The binder covers a stretch of β-sheet on large ribosomal subunit protein uL18, together with the loops and helices beside it. This surface offers aromatic and aliphatic side chains, exposed backbone and several charged groups.

Target sequence: MKSNDIKKKRRLRRKLSVRKEISGTPDKPRMTVTKSLKHIYAQIIDDEQGKTLAFASTLNKDVAEKVTPKTKKIEKSKLVGAAIAKAAIEKNIKKVAFDRNGYLYHGRIKALADAARENGLEF

The binder is a nanobody of 117 residues, with this starting sequence: EVQLVESGGGLVQPGRSLTLSCAASGFTFTDYVMGWYRQAPGKQRELVAAIAYRDTLYADSVKGRFTISRDNAKNSIYLQMNSLRPEDTALYYCAAINSRTGGTDYWGQGTQVTVSS

In silico complex, binder last:
């Protein structure tokens, strides 16, 4: 088995081991993060009501106004993290259960999470 | 009064297509990021797709199969769902996300999509 094949199997096992869904409650809603080549977004979800309480992405005007063609993906992630934290705090949400959505905690995911903590979210 | 009214759901066979519509009224449509969410029985509600003016986001599970679009003149969004699979079975909700506050201010009641043989 090639070394690359071993790495692929280890990553797949990690994704399978985190298949358990993190469930949010009204007192500690779930914050999820999703990334693609073009976008990163975060949501705060009350899983008991089945409703998203807050959403932040580069689609939001508050973030889009601060983004230029030169803005790096990491900086966009920080802006989204700040935005989701501010949106949460406006709704009196300070504690969340963080759902990495199967992503490793580094790079753009870490940048978003760190910015959210810096702006008042606890997780 | 704010209303989001979904339509276009139904029972379809795997591999077929459906188009969902959501008509909005009672708010300034262009101030909102609009989205489609879905929730299957026993599962968490998930974002399917979102759209601002021109930029779109898709869940990984639907990329290449679903297309969201927006008609500001009709205050409507649409979801073209191609190559439907049984795991796409869910109640599909239209949502309006305030682009300044990030709050999901409004939700529709949902339209059921069932994909089965």
């Amino acid at each position: 088995m090639k070394s690359n094949d071993i790495k692929k199997k280890r990553r797949l096992r990690r994704k399978l081991s985190v298949r358990k869904e993190i469930s949010g409650t009204p007192d500690k809603p779930r914050m999820t993060v999703t990334k693609s080549l073009k976008h990163i977004y975060a949501q705060i979800i009350d899983d008991e009501q089945g409703k998203t309480l807050a959403f932040a992405s580069t689609l939001n005007k508050d973030v889009a106004e601060k983004v230029t063609p030169k803005t790096k993906k990491i900086e966009k992630s920080k802006l989204v993290g700040a935005a989701i934290a501010k949106a949460a705090i406006e709704k009196n949400i300070k504690k969340v259960a963080f759902d990495r959505n199967g992503y490793l905690y580094h790079g753009r995911i870490k940048a978003l999470a760190d910015a959210a903590r810096e702006n008042g979210l606890e997780f | 009064e704010v209303q989001l009214v979904e339509s276009g759901g139904g029972l379809v066979q795997p591999g077929r297509s459906l188009t969902l519509s959501c008509a909005a009224s009672g708010f300034t449509f262009t101030d909102y990021v609009m989205g489609w969410y879905r929730q299957a029985p026993g599962k968490q509600r998930e974002l399917v797709a979102a759209i601002a003016y021109r930029d779109t986001l898709y869940a990984d599970s639907v990329k290449g199969r679903f297309t969201i679009s927006r008609d500001n003149a009709k205050n409507s969004i649409y979801l073209q769902m191609n190559s439907l699979r049984p795991e796409d079975t869910a109640l599909y909700y239209c949502a309006a996300i305030n682009s300044r506050t990030g709050g999901t201010d409004y939700w529709g009641q949902g339209t059921q999509v069932t994909v089965s043989s």

Numbering runs sequentially along each chain and follows no antibody scheme. Every structure and every verdict on binding here comes from computation, and none from experiment.

At the start, the nanobody's CDR3 runs along target T52 to F55 and reaches target K61, D62 and E65. CDR1 and CDR2 gather around target L59, while framework residues lie against the sheet. Each step mutates the running best, which is initially the starting design.

Problem: Is binding better after T104V in CDR3, or not?

Solution: Not better; it is predicted to be worse. Binder T104 rests against target T52 and hydrogen bonds to its backbone. Valine has a similar shape without the hydroxyl, so losing that bond may be the cost in this design, but the variant cannot be placed reliably on the target. The starting design stays.

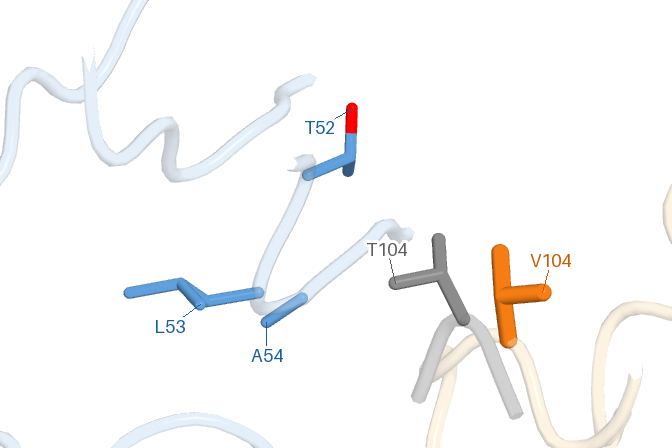
T104V beside target T52, L53 and A54, with the old side chain gray, the new one orange and target residues blue. Throughout, dashed lines are the polar contacts of just the one model drawn; some don't hold up in repeat predictions, and the text doesn't count them.

Problem: What would you expect from S99Y, also in CDR3?

Solution: Expect weaker binding. Binder S99 lies against target K61, and their backbones share a hydrogen bond. With tyrosine, no dependable binding arrangement emerges. A large ring plausibly does not fit where the two chains approach so closely, and serine is kept.

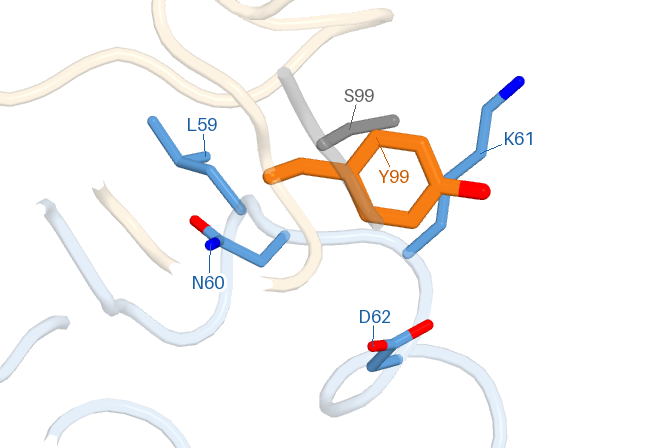
S99Y laid onto the earlier design's pose, with target L59, N60, K61 and D62.

Problem: Is G103I in CDR3 predicted to strengthen or weaken binding?

Solution: It is predicted to strengthen it greatly. Binder G103 only grazes target L53, A54 and K91, whereas isoleucine settles against E90 and K91 on a target helix. Both are charged at their tips but have hydrocarbon stems, which probably give it a nonpolar surface to rest on. Although binder T104 loses its packing against target T52, the G103I variant becomes the running best.

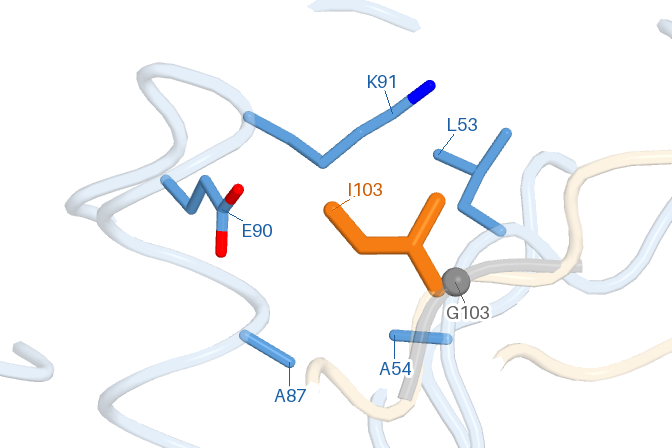
G103I among target L53, A54, A87, E90 and K91.

Problem: Is D31Y in CDR1 a gain-of-affinity mutation?

Solution: No, it reduces predicted affinity. Binder D31 forms a salt bridge with target K61. Tyrosine gives up the negative charge and finds no lasting contact in return, which likely accounts for the loss. Aspartate stays.

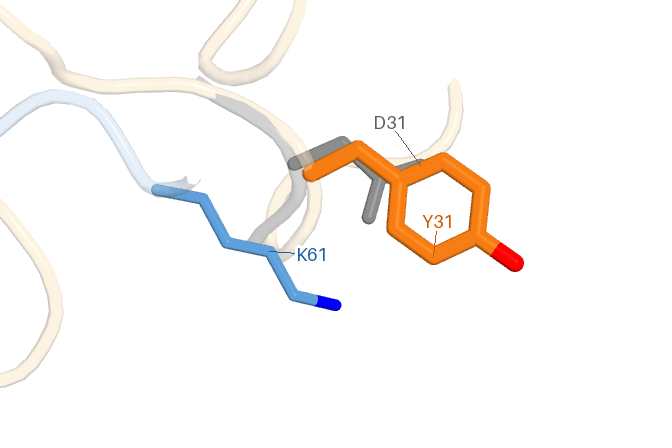
D31Y with target K61.

Problem: Does L57Y in CDR2 make binding better, or not?

Solution: It does not; the prediction is far worse. Binder L57 nestles against target H39, Y41 and L59, and the tyrosine variant has no trustworthy placement. This site may suit a compact nonpolar side chain better than a long, rigid ring with a polar tip. Leucine remains.

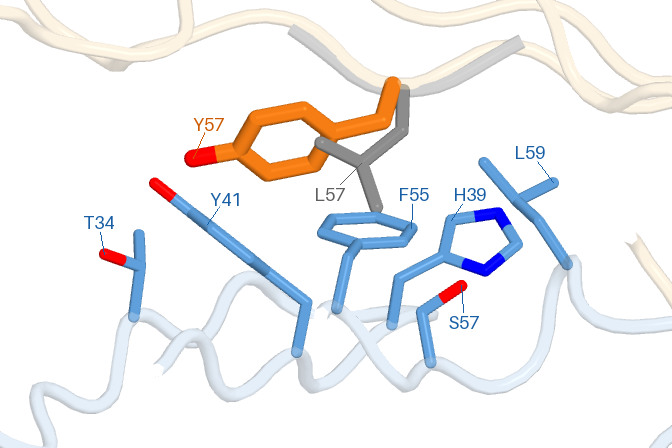
L57Y near target H39, Y41, F55 and L59.

Problem: What would you expect if R100A were applied to CDR3?

Solution: Expect binding to weaken. In the running best, binder R100 leans on target K61 and forms a salt bridge with target E65. Alanine merely brushes K61, and that lysine also loses its salt bridge with binder D31 and its packing with binder S99. The arginine seems to support a whole cluster of contacts, and it is retained.

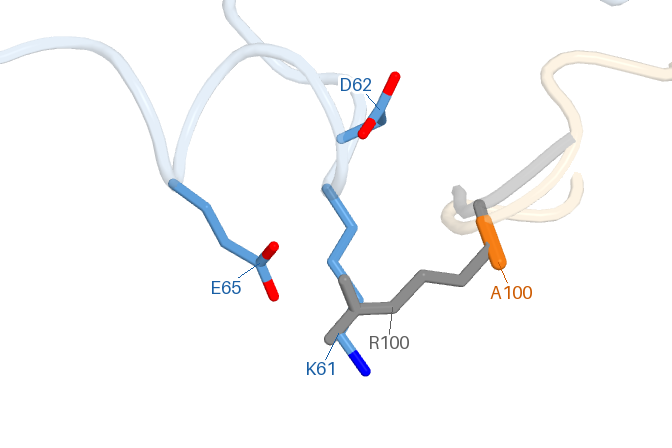
R100A with target K61, D62 and E65.

Problem: Is the L57I variant predicted to strengthen or weaken binding?

Solution: Neither; predicted binding stays about the same. Like leucine, isoleucine contacts target H39, Y41 and L59. The site apparently tolerates a shifted branch when size and nonpolar character are preserved. The running best keeps L57.

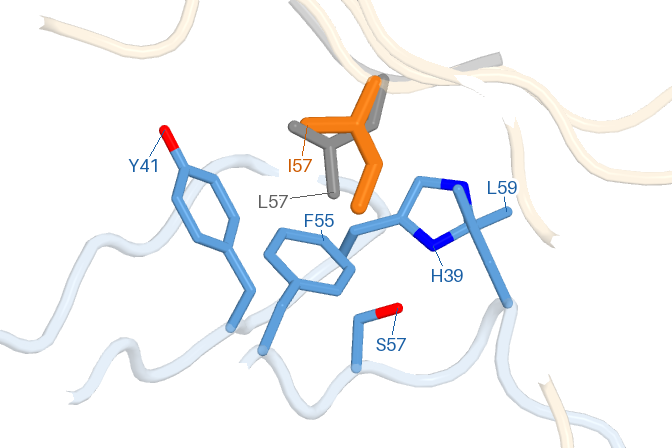
L57I near target H39, Y41, F55 and L59.

Problem: Does L57P bring a gain in affinity?

Solution: No, predicted affinity falls sharply. The modelled complex becomes too uncertain to show what replaces leucine's contacts with target H39, Y41 and L59. Proline has less reach, restricts the backbone and lacks an amide hydrogen, any of which could disturb this part of CDR2. The mutation is dropped.

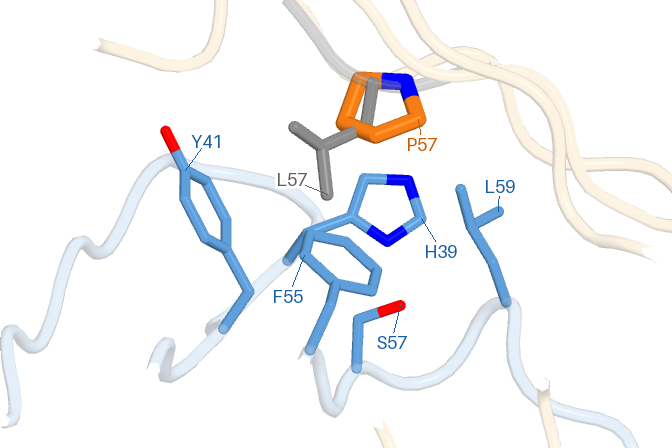
L57P laid onto the earlier design's pose, near target H39, Y41 and L59.

Problem: Is binding better after G102Y in CDR3, or not?

Solution: No, it is computed to be worse. Binder G102 makes a backbone-to-backbone hydrogen bond with target F55. Tyrosine keeps it, adds packing against target A56, N60, V63, A83 and A87, and hydrogen bonds to target D62. Elsewhere, binder V33 gains contact with target N60 and binder I103 with target A87, while binder T101 loses target E90.

These mostly added contacts do not explain the result, a reminder that a fuller interface need not rank higher. Glycine stays.

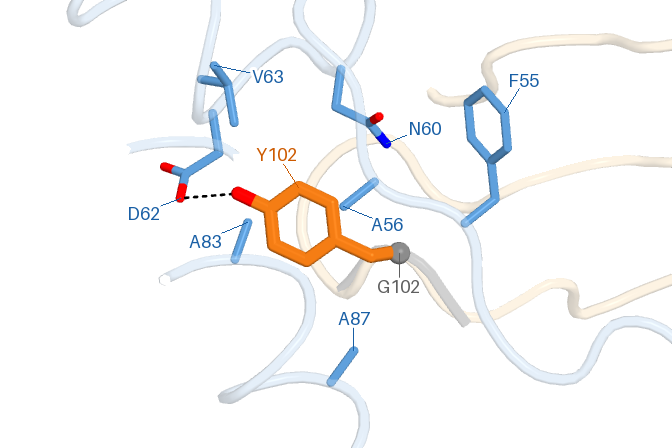
G102Y among target F55, A56, N60, D62, V63, A83 and A87.

Problem: What should we expect from I103R?

Solution: Expect much weaker binding. Binder I103 lies against target E90 and K91, and although arginine could in principle pair with E90, the variant yields no reliable complex. A positive charge beside K91, or the loss of a compact nonpolar contact, may be responsible. Isoleucine is carried on.

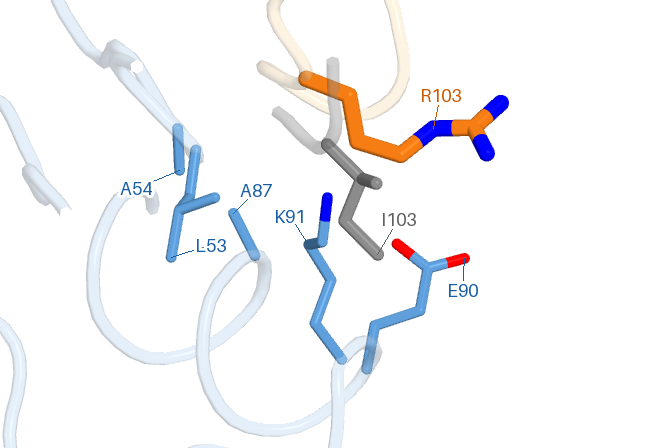
I103R among target L53, A54, A87, E90 and K91.

Problem: Is T104Y predicted to strengthen binding or weaken it?

Solution: It is predicted to weaken it. Binder T104 now hydrogen bonds to the backbone of target T52 and also pairs its own backbone with that of target L53. Tyrosine spreads across target T52, L53, A54 and F55 but makes neither bond. The broader packing probably fails to repay those lost ties to the strand, and the running best is unchanged.

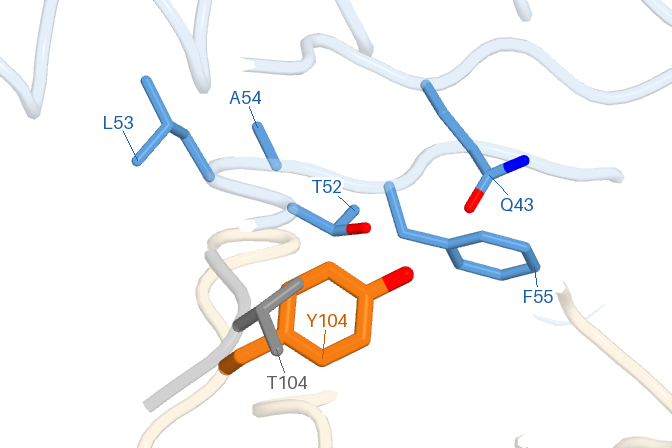
T104Y with target Q43, T52, L53, A54 and F55.

Problem: Is V33W in CDR1 a gain-of-affinity mutation?

Solution: No, it greatly reduces predicted affinity. Binder V33 touches target L59, as do binder A52 and L57. The tryptophan variant cannot be positioned with confidence, perhaps because this shared space has no room for its double ring. Valine stays.

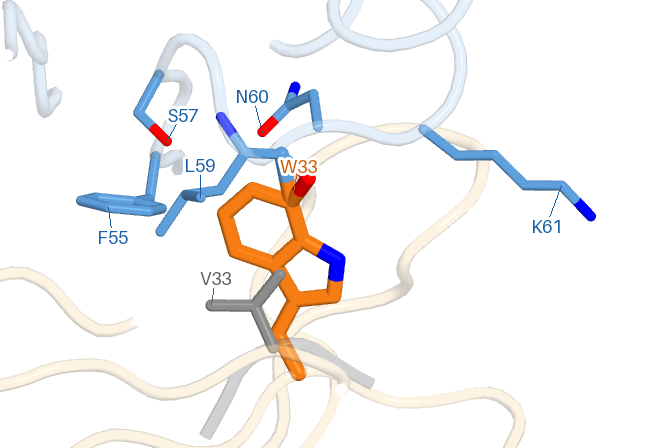
V33W near target F55, S57, L59, N60 and K61.

Problem: Is binding better with T101D in CDR3, or not?

Solution: Not better; it is predicted to be far worse. Binder T101 sits against target E90, so aspartate would bring one negative charge close to another. Repulsion is a reasonable inference, though there is no dependable model of the variant complex to confirm it. Threonine is kept.

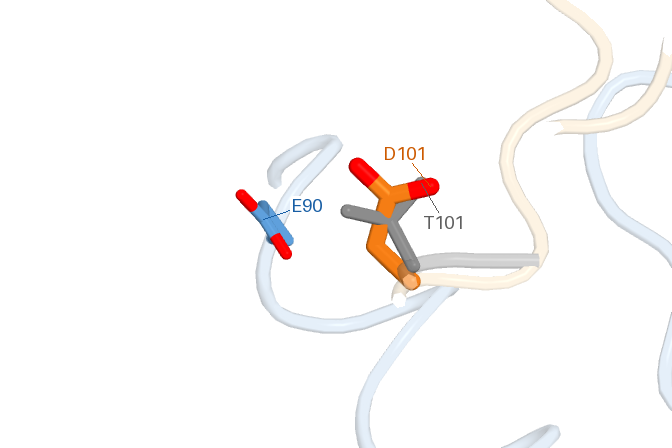
T101D with target E90.

Problem: What would you expect if A52G were made in CDR2?

Solution: Expect stronger binding. Binder A52 presses against target L59, while glycine hardly reaches it, so the contacts do not explain the gain. Removing the methyl group might ease crowding or free the backbone, but that is conjecture. A52G joins G103I in the running best.

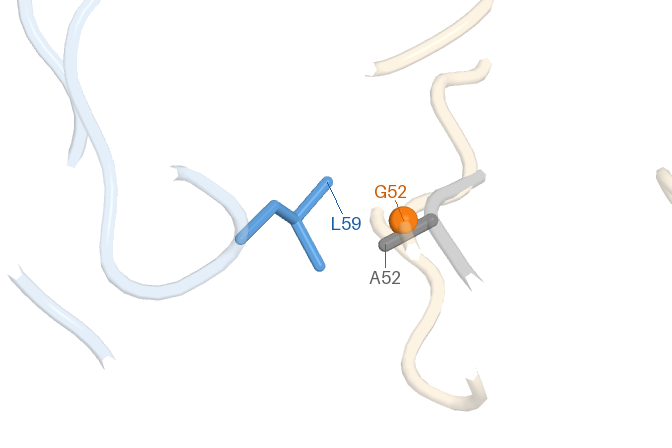
A52G with target L59.

Problem: Is the S99N variant predicted to bind more strongly or more weakly?

Solution: The prediction is weaker binding. Binder S99 now holds target K61 through packing, a backbone-to-backbone hydrogen bond and a further bond to the lysine's backbone. Asparagine keeps the packing and the further bond, but the backbone pairing goes. Target K61 also loses its hydrogen bond with binder T30, its salt bridge with binder D31 and its packing with binder R100. Even a modest increase in size seems to unsettle this cluster, and serine remains.

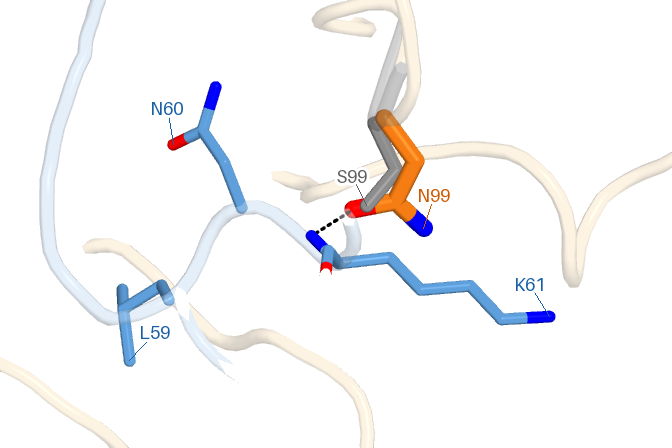
S99N with target L59, N60 and K61.

Problem: Is T104V, made now on the G103I + A52G design, a gain-of-affinity mutation?

Solution: Yes, predicted affinity improves. Valine gives up threonine's hydrogen bond to the backbone of target T52, but packs along target T52, L53 and A54 and, unlike tyrosine, preserves the backbone pairing with L53. T104V enters the running best.

The same mutation is unfavorable in the starting design, so its effect depends on context. The neighboring binder I103 may steady the loop enough to make the hydroxyl dispensable, although no variant separates its influence from that of A52G.

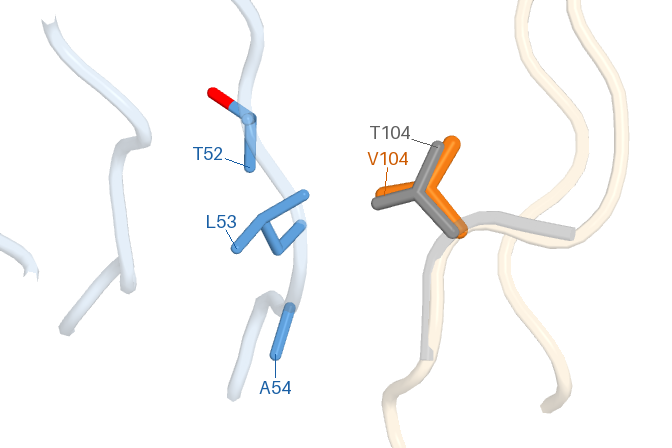
T104V beside target T52, L53 and A54.

Problem: Is binding better after L57W, or not?

Solution: No, predicted binding is far worse. Tryptophan retains leucine's contacts with target H39 and Y41 but loses target L59, while binder V33 picks up target N60. As with tyrosine, a bulky ring appears to fit poorly where a branched aliphatic side chain touches H39, Y41 and L59 together. Leucine stays.

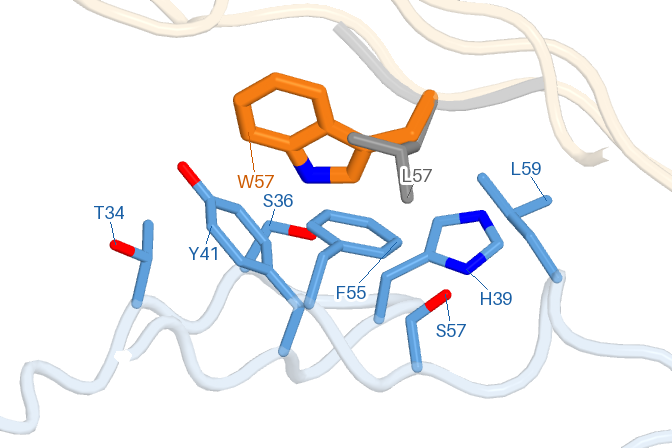
L57W near target H39, Y41, F55 and L59.

The best design overall is G103I + A52G + T104V. It is predicted to bind far better than the start, and its interface is modelled with confidence.

Final sequence: EVQLVESGGGLVQPGRSLTLSCAASGFTFTDYVMGWYRQAPGKQRELVAAIGYRDTLYADSVKGRFTISRDNAKNSIYLQMNSLRPEDTALYYCAAINSRTGIVDYWGQGTQVTVSS

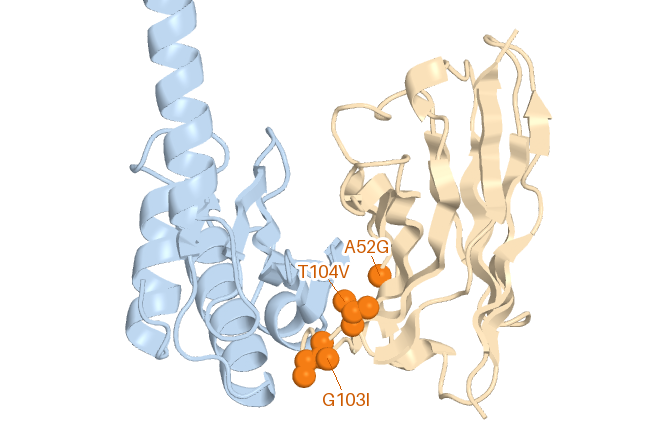
The whole final complex, with the target pale blue, the binder pale orange and the side chains that differ from the start as orange spheres.

On this target, the predictions favor a CDR3 that pairs its backbone with the target's: binder S99 with target K61, binder G102 with target F55, and binder V104 with target L53. Serine and glycine outrank the larger replacements tried at 99 and 102. Binder position 103 does best with nonpolar isoleucine against target E90 and K91, and valine is preferred at 104 once G103I + A52G is present. Charge is favored where it has a partner, with binder D31 facing target K61 and binder R100 facing target E65.

Around target L59, the predictions favor modest size in the binder: valine at 33, glycine at 52, and leucine or isoleucine at 57. Binder Y37, Q44, L47, T56, I97 and W107 also contribute to the modelled interface, but no step tests them. The changes predicted to cost most, and so the ones to avoid, are tryptophan at 33, large aromatic rings or proline at 57, aspartate at 101 and arginine at 103.